# Fitting a minibinder around a phenylalanine on a peptidase M15B domain

A phenylalanine sits between two tyrosines on a loop of our target, a peptidase M15B domain-containing protein from Acidobacteriota. We followed a 72-residue minibinder as mutations were tried on its best version so far, the running best. Every structure and every effect on binding here was computed, not measured.

Target: MAIVAQWQSNRLKDRTPATPTQLLTAPSLEFYDPDRLEELRQVERNTYAAYKRMLAAAIGDAALQLNHISKDELAPGEKYFKIISAFRSHEYQEKLRRESPNAGSAGLAVNSPHFTGRALDIYVGGDPVDTRDSNRAIQVNSPAYKWLVRNASRFGFRPYFYEPWHWEYVE

Starting binder: SGFPGDTEEEHQERLENFRLIASQMVEATDNEELILKNLRLYAPVYGIRPADVEAVRQEALELLREKKAAAQ

Here is the predicted structure of the unmutated complex.
């Protein structure tokens, strides 16, 4: 039996940092914090295109009743599917690690998938990025998370169990 | 019991994602009770059929045993 193959979590394996030409700056309206600084709003180009297709599908699903201003633009007051975090520079990740009481947790790894700009933290309910068990239970039972479970893979996004907000574009 | 309107292909995609998160759970902890608790939390959310939940649970426990054996 091939033991090594069974340990693979199927997360992003290649975490080479994105170069500036691979990134674009997403509009502030698409972020959970509407005041998020421009340099913290970068996303890898193919990931952003996939996110926009996925967002359009979510907006078109009447069961979600998302407040929107167009077929692929959420209303300012809508929180579900807004981006919390995307590309992080190596320096920004180290700053987060120094400031966190939980430095070294899976979400603040030294080799973060956020370096690629292909990992998106998106709002799925509860406290946005809190890892407490009670918050995770709220998030995984949200309409947004349930929709992502049914639909995200056809847009190339894969889940991370510990962080229901965290989705990785793997094509 | 799955989700209404699922094709078999859609169900198999969700099952593969359920297996993915199960392997992540085993990677994250040696605590069997925590792994089983997390599988119970996620299985209904992923719409996984009861027989498939049991299969994934046994696969996860086998991965855990192999992980622990490799650490010695």
């Amino acid at each position: 039996m091939a033991i090594v193959a069974q340990w693979q979590s199927n997360r992003l394996k290649d975490r080479t940092p994105a170069t500036p030409t691979q990134l674009l700056t997403a509009p502030s309206l698409e972020f959970y914090d509407p005041d998020r600084l421009e340099e913290l709003r970068q996303v890898e180009r193919n990931t952003y295109a996939a996110y926009k297709r996925m967002l359009a599908a979510a907006i078109g699903d009447a069961a979600l009743q998302l407040n929107h201003i167009s077929k692929d633009e959420l209303a300012p007051g809508e929180k579900y599917f807004k981006i919390i975090s995307a590309f992080r520079s190596h320096e920004y990740q180290e700053k987060l690690r120094r400031e966190s009481p939980n430095a070294g947790s899976a979400g603040l790894a030294v080799n973060s998938p956020h370096f690629t700009g292909r990992a998106l933290d998106i709002y799925v309910g509860g406290d946005p990025v809190d890892t407490r068990d009670s918050n995770r239970a709220i998030q995984v039972n949200s309409p947004a998370y349930k929709w992502l479970v049914r639909n995200a893979s056809r847009f190339g996004f894969r889940p991370y169990f510990y962080e229901p907000w965290h989705w990785e574009y793997v094509e | 019991s799955g989700f209404p309107g699922d094709t078999e292909e859609e169900h198999q995609e969700r099952l593969e994602n359920f297996r993915l998160i199960a392997s992540q759970m085993v990677e994250a902890t040696d605590n069997e009770e925590l792994i089983l608790k997390n599988l119970r939390l996620y299985a209904p959310v992923y719409g996984i059929r009861p027989a498939d939940v049991e299969a994934v649970r046994q696969e996860a426990l086998e991965l855990l045993r192999e992980k622990k054996a490799a650490a010695q």

That phenylalanine is the target's Phe161. The binder's first helix initially lay along its loop, while the second reached the target's helical residues Val140, Tyr145 and Val149. The third met the target near its N-terminus.

## E10S/L41K

E10S/L41K made binding much less likely, by the model. The binder's Leu41, on helix 2, had rested against the target's Val140, but lysine found no lasting partner, and the pose changed. On helix 1, Ser10 lost Glu10's faint contact with the target's Arg154. A charge may be poorly suited to the greasy spot beside Val140, though either mutation could have contributed.

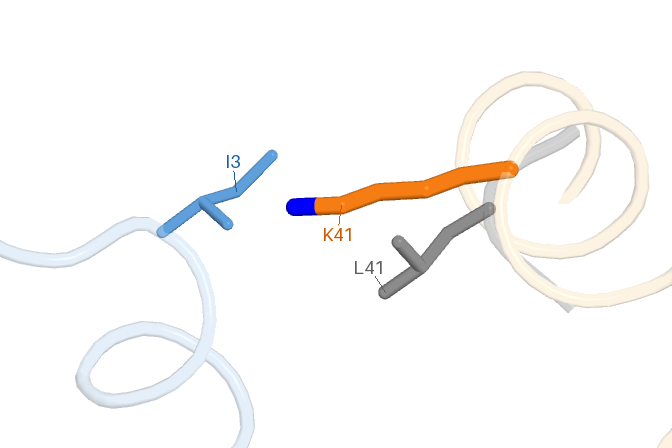
L41K near the target's Ile3, with the old binder laid onto the new pose; old side chains are gray, new ones orange and target residues blue. In every panel, a dashed line is a polar contact in that particular model; the text counts only contacts that most of the models share.

## L63S

With L63S, the model judged the binder less likely to bind. Leu63, on helix 3, had leaned on the target's Trp7, and serine let go of it. Losing that nonpolar contact probably cost more than was gained elsewhere, including a hydrogen bond from the binder's Glu13 to the target's Ser153.

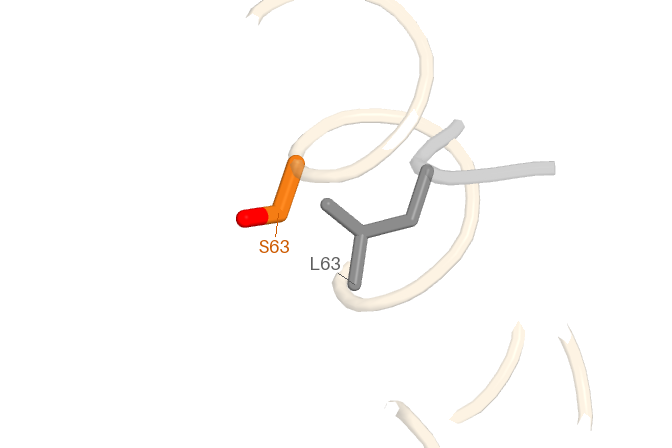
L63S, with the old binder laid onto the new pose and no target residue near enough to draw.

## R19N/Y42F

R19N/Y42F was more likely to bind, by the model, and became the running best. On helix 2, Tyr42 had touched the target's Val140, Tyr145 and Phe161 and hydrogen-bonded to the Phe161 backbone. Phenylalanine gave up that bond, kept those neighbors and added Arg136. A plain ring may suit this largely nonpolar patch. Position 19, on helix 1, had no steady contact before or after, but its share cannot be separated out.

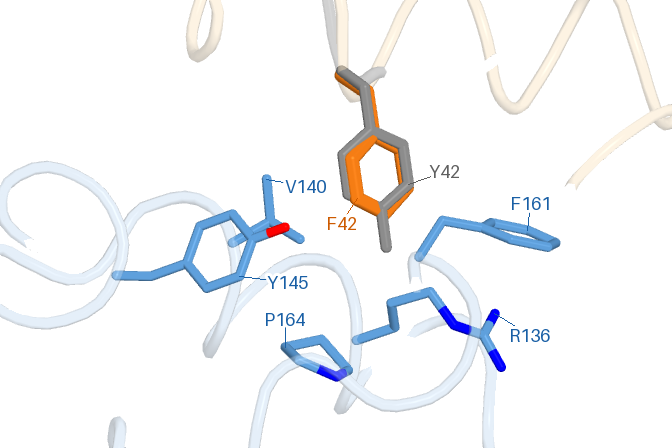
Y42F among the target's Arg136, Val140, Tyr145 and Phe161.

## F42M

The modelled likelihood of binding fell sharply with F42M. Methionine still reached the target's Tyr145 and Phe161 but lost Arg136 and Val140. Both side chains are hydrophobic, so shape probably mattered: a flexible chain covers less of this patch than a flat ring.

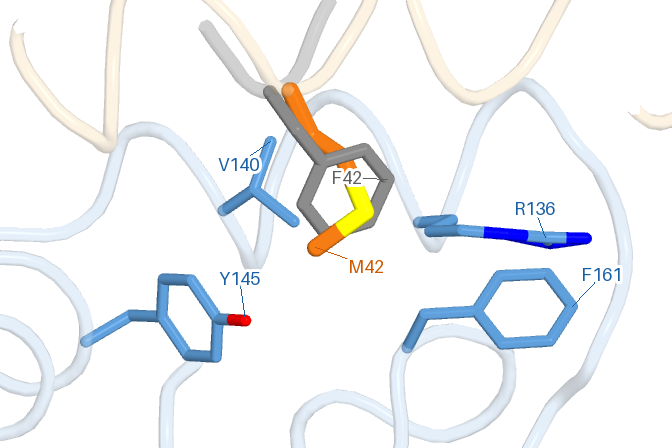
F42M beside the target's Arg136, Val140, Tyr145 and Phe161.

## Q24R/E27K

Q24R/E27K left the binder far less likely to bind, by the model, which could no longer place it reliably. On helix 1, Gln24 had hydrogen-bonded to the target's Asn10 and the backbone of Pro159 and Phe161, while Glu27 only grazed Trp7 and Ser9. Glutamine's amide can both donate and accept hydrogen bonds, which arginine's longer side chain cannot mimic. That may explain the loss, although the charge reversal at 27 came with it.

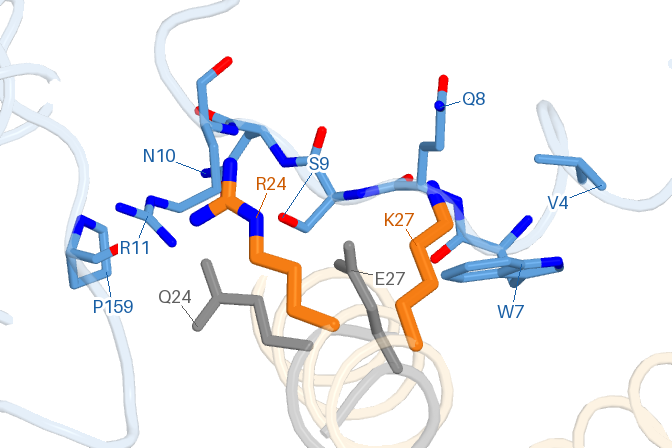
Q24R/E27K laid onto the earlier pose, near the target's Trp7, Ser9, Asn10 and Pro159.

## E27V/L41S

For E27V/L41S, the model rated binding much less likely. Val27 settled against the target's Trp7 and Asn10, but Ser41 lost leucine's hold on Ala137 and Val140, and the binder shifted. Position 41 had now lost its contacts with both a charged and a small polar side chain. That suggested a need for nonpolar bulk, though neither was tested alone.

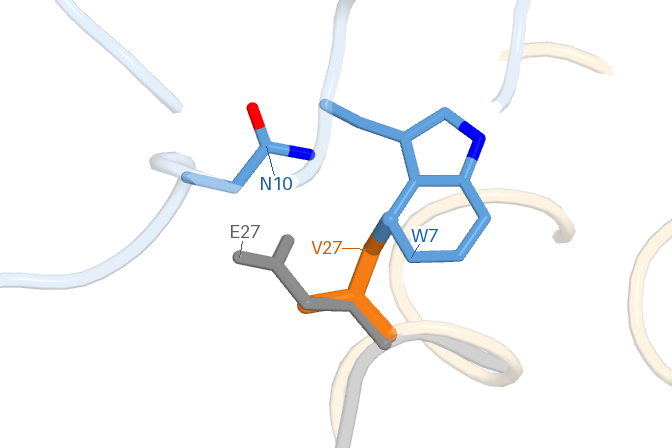
E27V beside the target's Trp7 and Asn10, with the old binder laid onto the new pose.

## L20K/F42A

By the model, L20K/F42A was far less likely to bind. No dependable pose emerged. Leu20, on helix 1, had touched the target's Asn10, and Phe42 had spanned the patch from Arg136 to Phe161. Since even methionine had fallen short at 42, alanine's lone methyl group was a plausible cause, whatever lysine added.

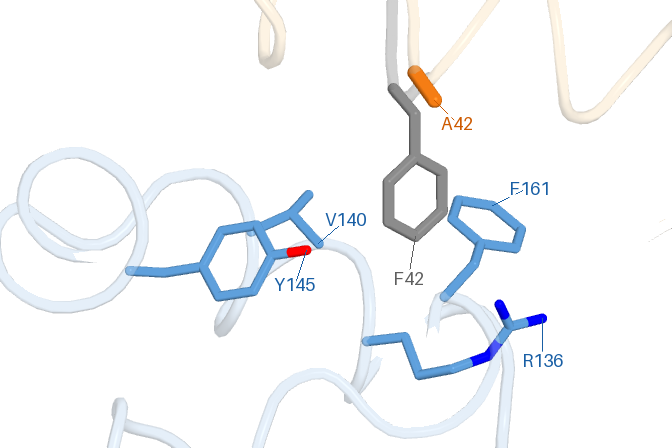
F42A with the target's Arg136, Val140, Tyr145 and Phe161.

## L20Y/I21V

L20Y/I21V lowered the predicted chance of binding. On helix 1, the larger Tyr20 kept the target's Asn10 and added Trp7, Arg11, Arg158 and Pro159, while Val21 traded isoleucine's contact with Pro159 for Phe161. The pose shifted, separating the binder's Ala28 from Phe161 and breaking its Lys37 salt bridge to the target's Asp133. The local gains may have come at the expense of the wider fit.

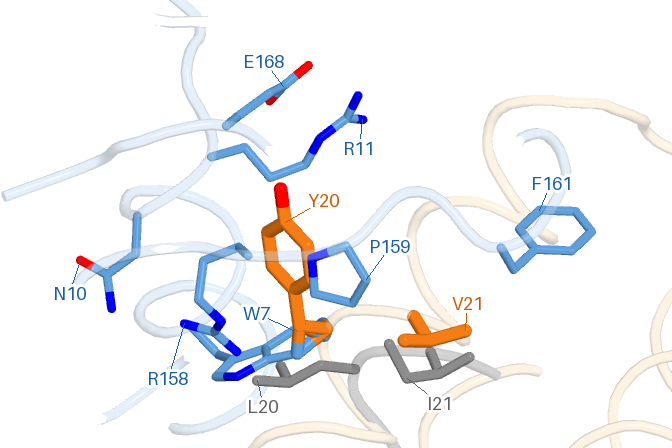
L20Y/I21V near the target's Trp7, Asn10, Arg11, Arg158, Pro159 and Phe161.

## M25L

M25L produced a design much less likely to bind, by the model. Leucine touched the target's Phe161 from helix 1, just as methionine had. Elsewhere, the binder's Ile21 gained Phe161 and its Phe42 lost the target's Arg136. These small changes hardly explain so large a drop; perhaps a branched side chain fitted less comfortably beside the ring.

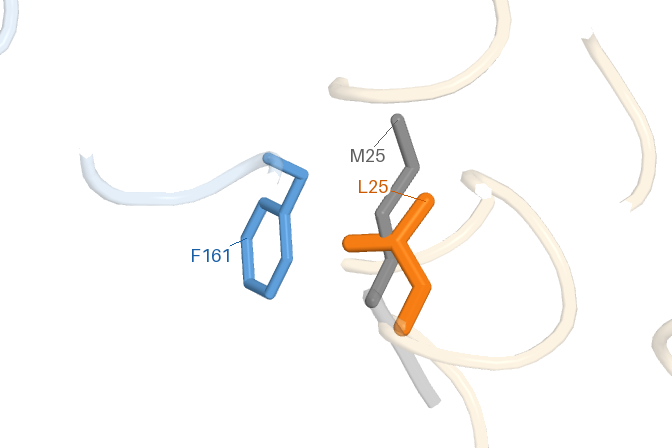
M25L against the target's Phe161.

## F42M/V45I

Binding looked far less likely to the model with F42M/V45I. The binder adopted a different pose in which Met42 only brushed the target's Phe161. Position 45, on helix 2, left Val140, Tyr145 and Lys146 for Asp133, Arg136 and Ala137. F42M had already been costly alone, so this said little about isoleucine beyond its failure to compensate.

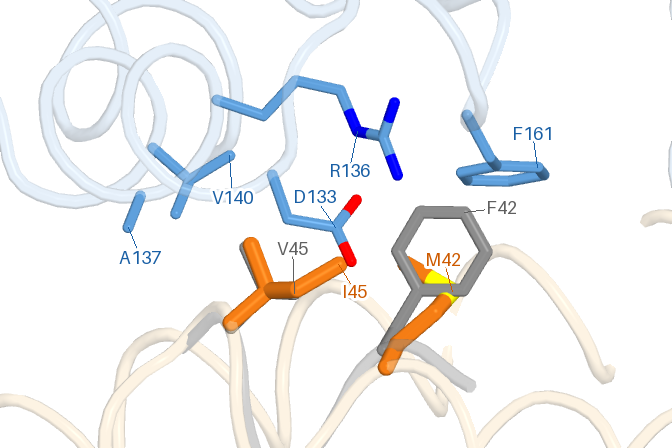
F42M/V45I near the target's Asp133, Arg136, Ala137, Val140 and Phe161, with the old binder laid onto the new pose.

## E13A/N17D

E13A/N17D raised the modelled likelihood of binding, and both mutations joined the running best. Neither helix 1 position had held a steady contact in the previous best. Now Asp17 formed a salt bridge with the target's Arg158 and touched Pro159, while Ala13 skimmed Ser153. The pose shifted, bringing the binder's Leu20 onto Arg158. Pairing opposite charges is the natural explanation, though removing Glu13 may also have helped.

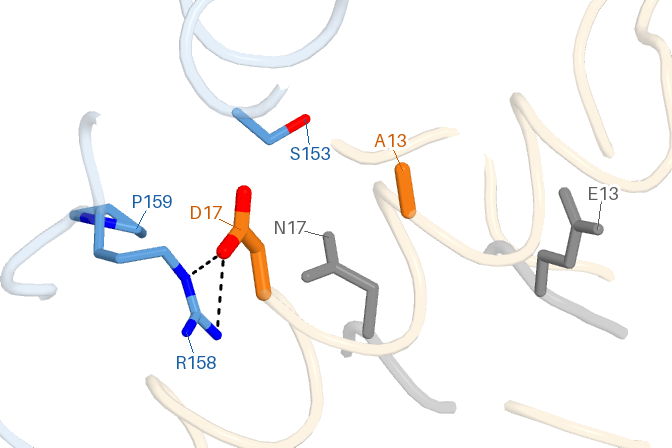
E13A/N17D facing the target's Ser153, Arg158 and Pro159.

## F3L/D17G

After F3L/D17G, the model considered binding much less likely and found no convincing pose. Phe3, in the binder's opening loop, had lain against the target's Arg150. Leucine lacks the aromatic face that can stack on arginine, while glycine removes the charge that paired with Arg158 and tends to loosen helices. Either could have been responsible.

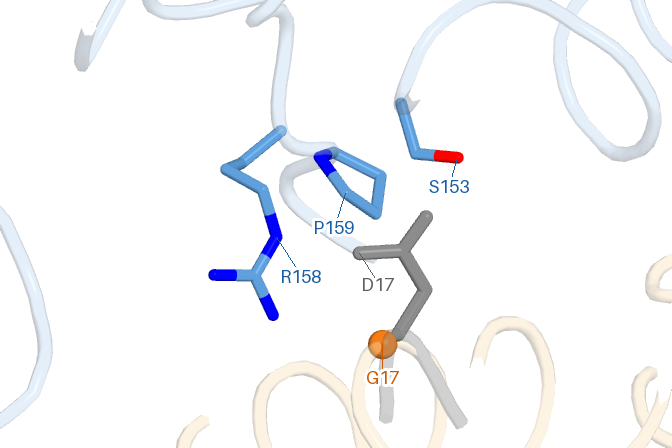
D17G laid onto the earlier pose, by the target's Ser153, Arg158 and Pro159.

## A28F

A28F made the design more likely to bind, by the model, and was carried forward. Ala28, on helix 1, had touched only the target's Phe161; phenylalanine extended to Tyr162 as well. With no accompanying mutation, the gain belonged to this position, probably because the ring covered aromatic surface beyond alanine's reach.

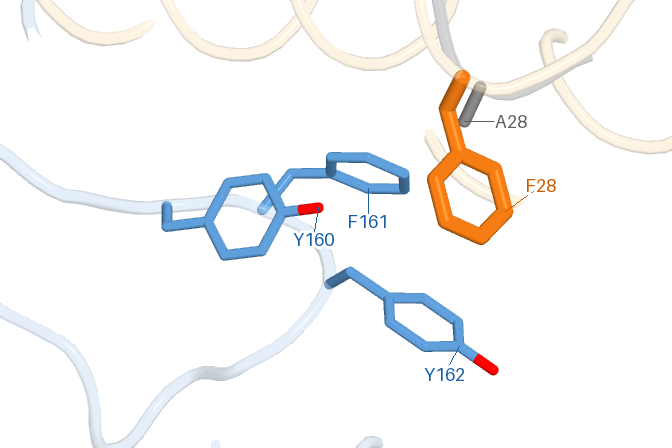
A28F alongside the target's Tyr160, Phe161 and Tyr162.

## F28L/A60Y

The predicted chance of binding dropped steeply with F28L/A60Y. Leu28 retained the target's Phe161 but lost Tyr162, and the binder's Arg14 came close to the like-charged Arg150 of the target. Position 60, on helix 3, had no steady contact as either residue. Losing the ring at 28 is a reasonable suspect, but the bulky tyrosine could have acted indirectly.

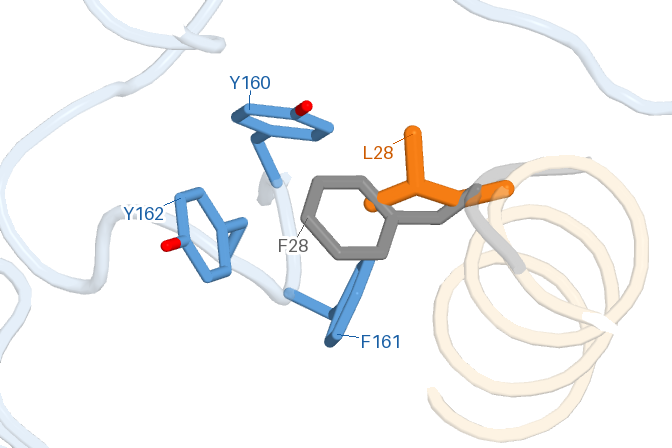
F28L next to the target's Tyr160, Phe161 and Tyr162.

## E59D/L63I

E59D/L63I was less likely to bind, by the model. On helix 3, Glu59 had touched the target's Met1 and hydrogen-bonded to the Ala2 backbone. The shorter aspartate met Ile3 and Trp7 instead, as did Ile63, where leucine by now had no steady contact. Meanwhile, the binder's Asp17 lost its salt bridge to Arg158, a distant cost that may have outweighed the new contacts.

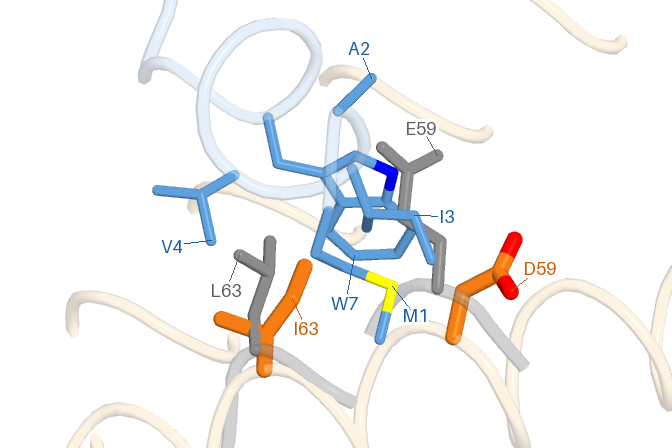
E59D/L63I near the target's Met1, Ala2, Ile3 and Trp7.

## F28L/Y46L

The model found F28L/Y46L far less likely to bind. This time Leu28 kept the target's Tyr162 and lost Phe161. On helix 2, Tyr46 had hydrogen-bonded to the target's Tyr145 and rested against it and Val149; leucine, with no hydroxyl, merely grazed Val149. The pose shifted and the binder's Asp17 lost its salt bridge. Both missing rings may have mattered.

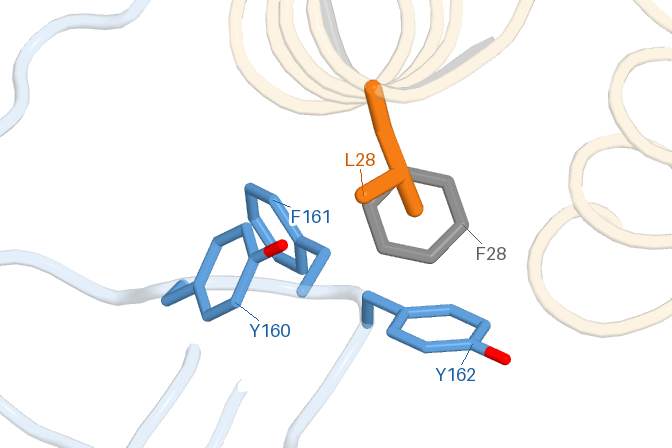
F28L with the target's Tyr160, Phe161 and Tyr162.

## What this target wants from a binder

The best design overall carried E13A/N17D/R19N/A28F/Y42F. By the model, it was far more likely to bind than the start, with a confidently predicted interface.

Final binder: SGFPGDTEEEHQARLEDFNLIASQMVEFTDNEELILKNLRLFAPVYGIRPADVEAVRQEALELLREKKAAAQ

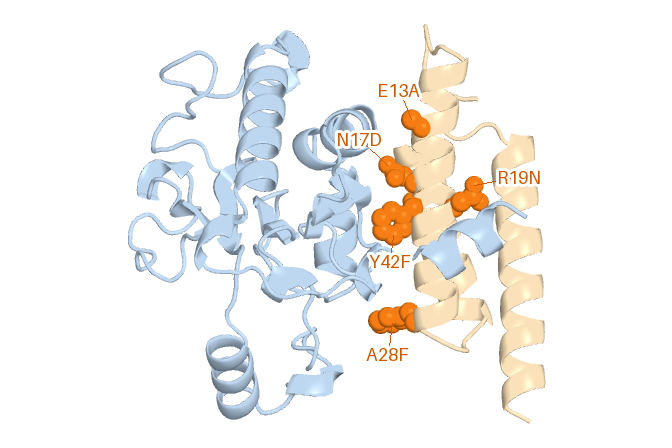
The final complex, with the target pale blue, the binder pale orange and side chains that differ from the start as orange spheres.

The predictions favor surrounding the target's Phe161 with well-fitted nonpolar side chains: phenylalanine at binder position 28, which also reaches Tyr162, methionine at 25, and phenylalanine at 42, which spans Val140 and Tyr145. Single mutations support each choice, and warn against leucine at 25 and methionine at 42.

Paired mutations give softer evidence for the rest. The predictions favor the binder's Gln24 for hydrogen bonds to the target's backbone, Asp17 opposite Arg158, and Tyr46 against Tyr145. They also favor keeping its Leu41 and Val45 over the target's Val140, Phe3 by Arg150, and Glu59 at the target's N-terminus.

They disfavor polar side chains at 41, serine at 63, and trading the binder's interface rings for leucine. New contacts alone were a poor guide, since several designs gained some, lost established ones and came out less likely to bind in the model.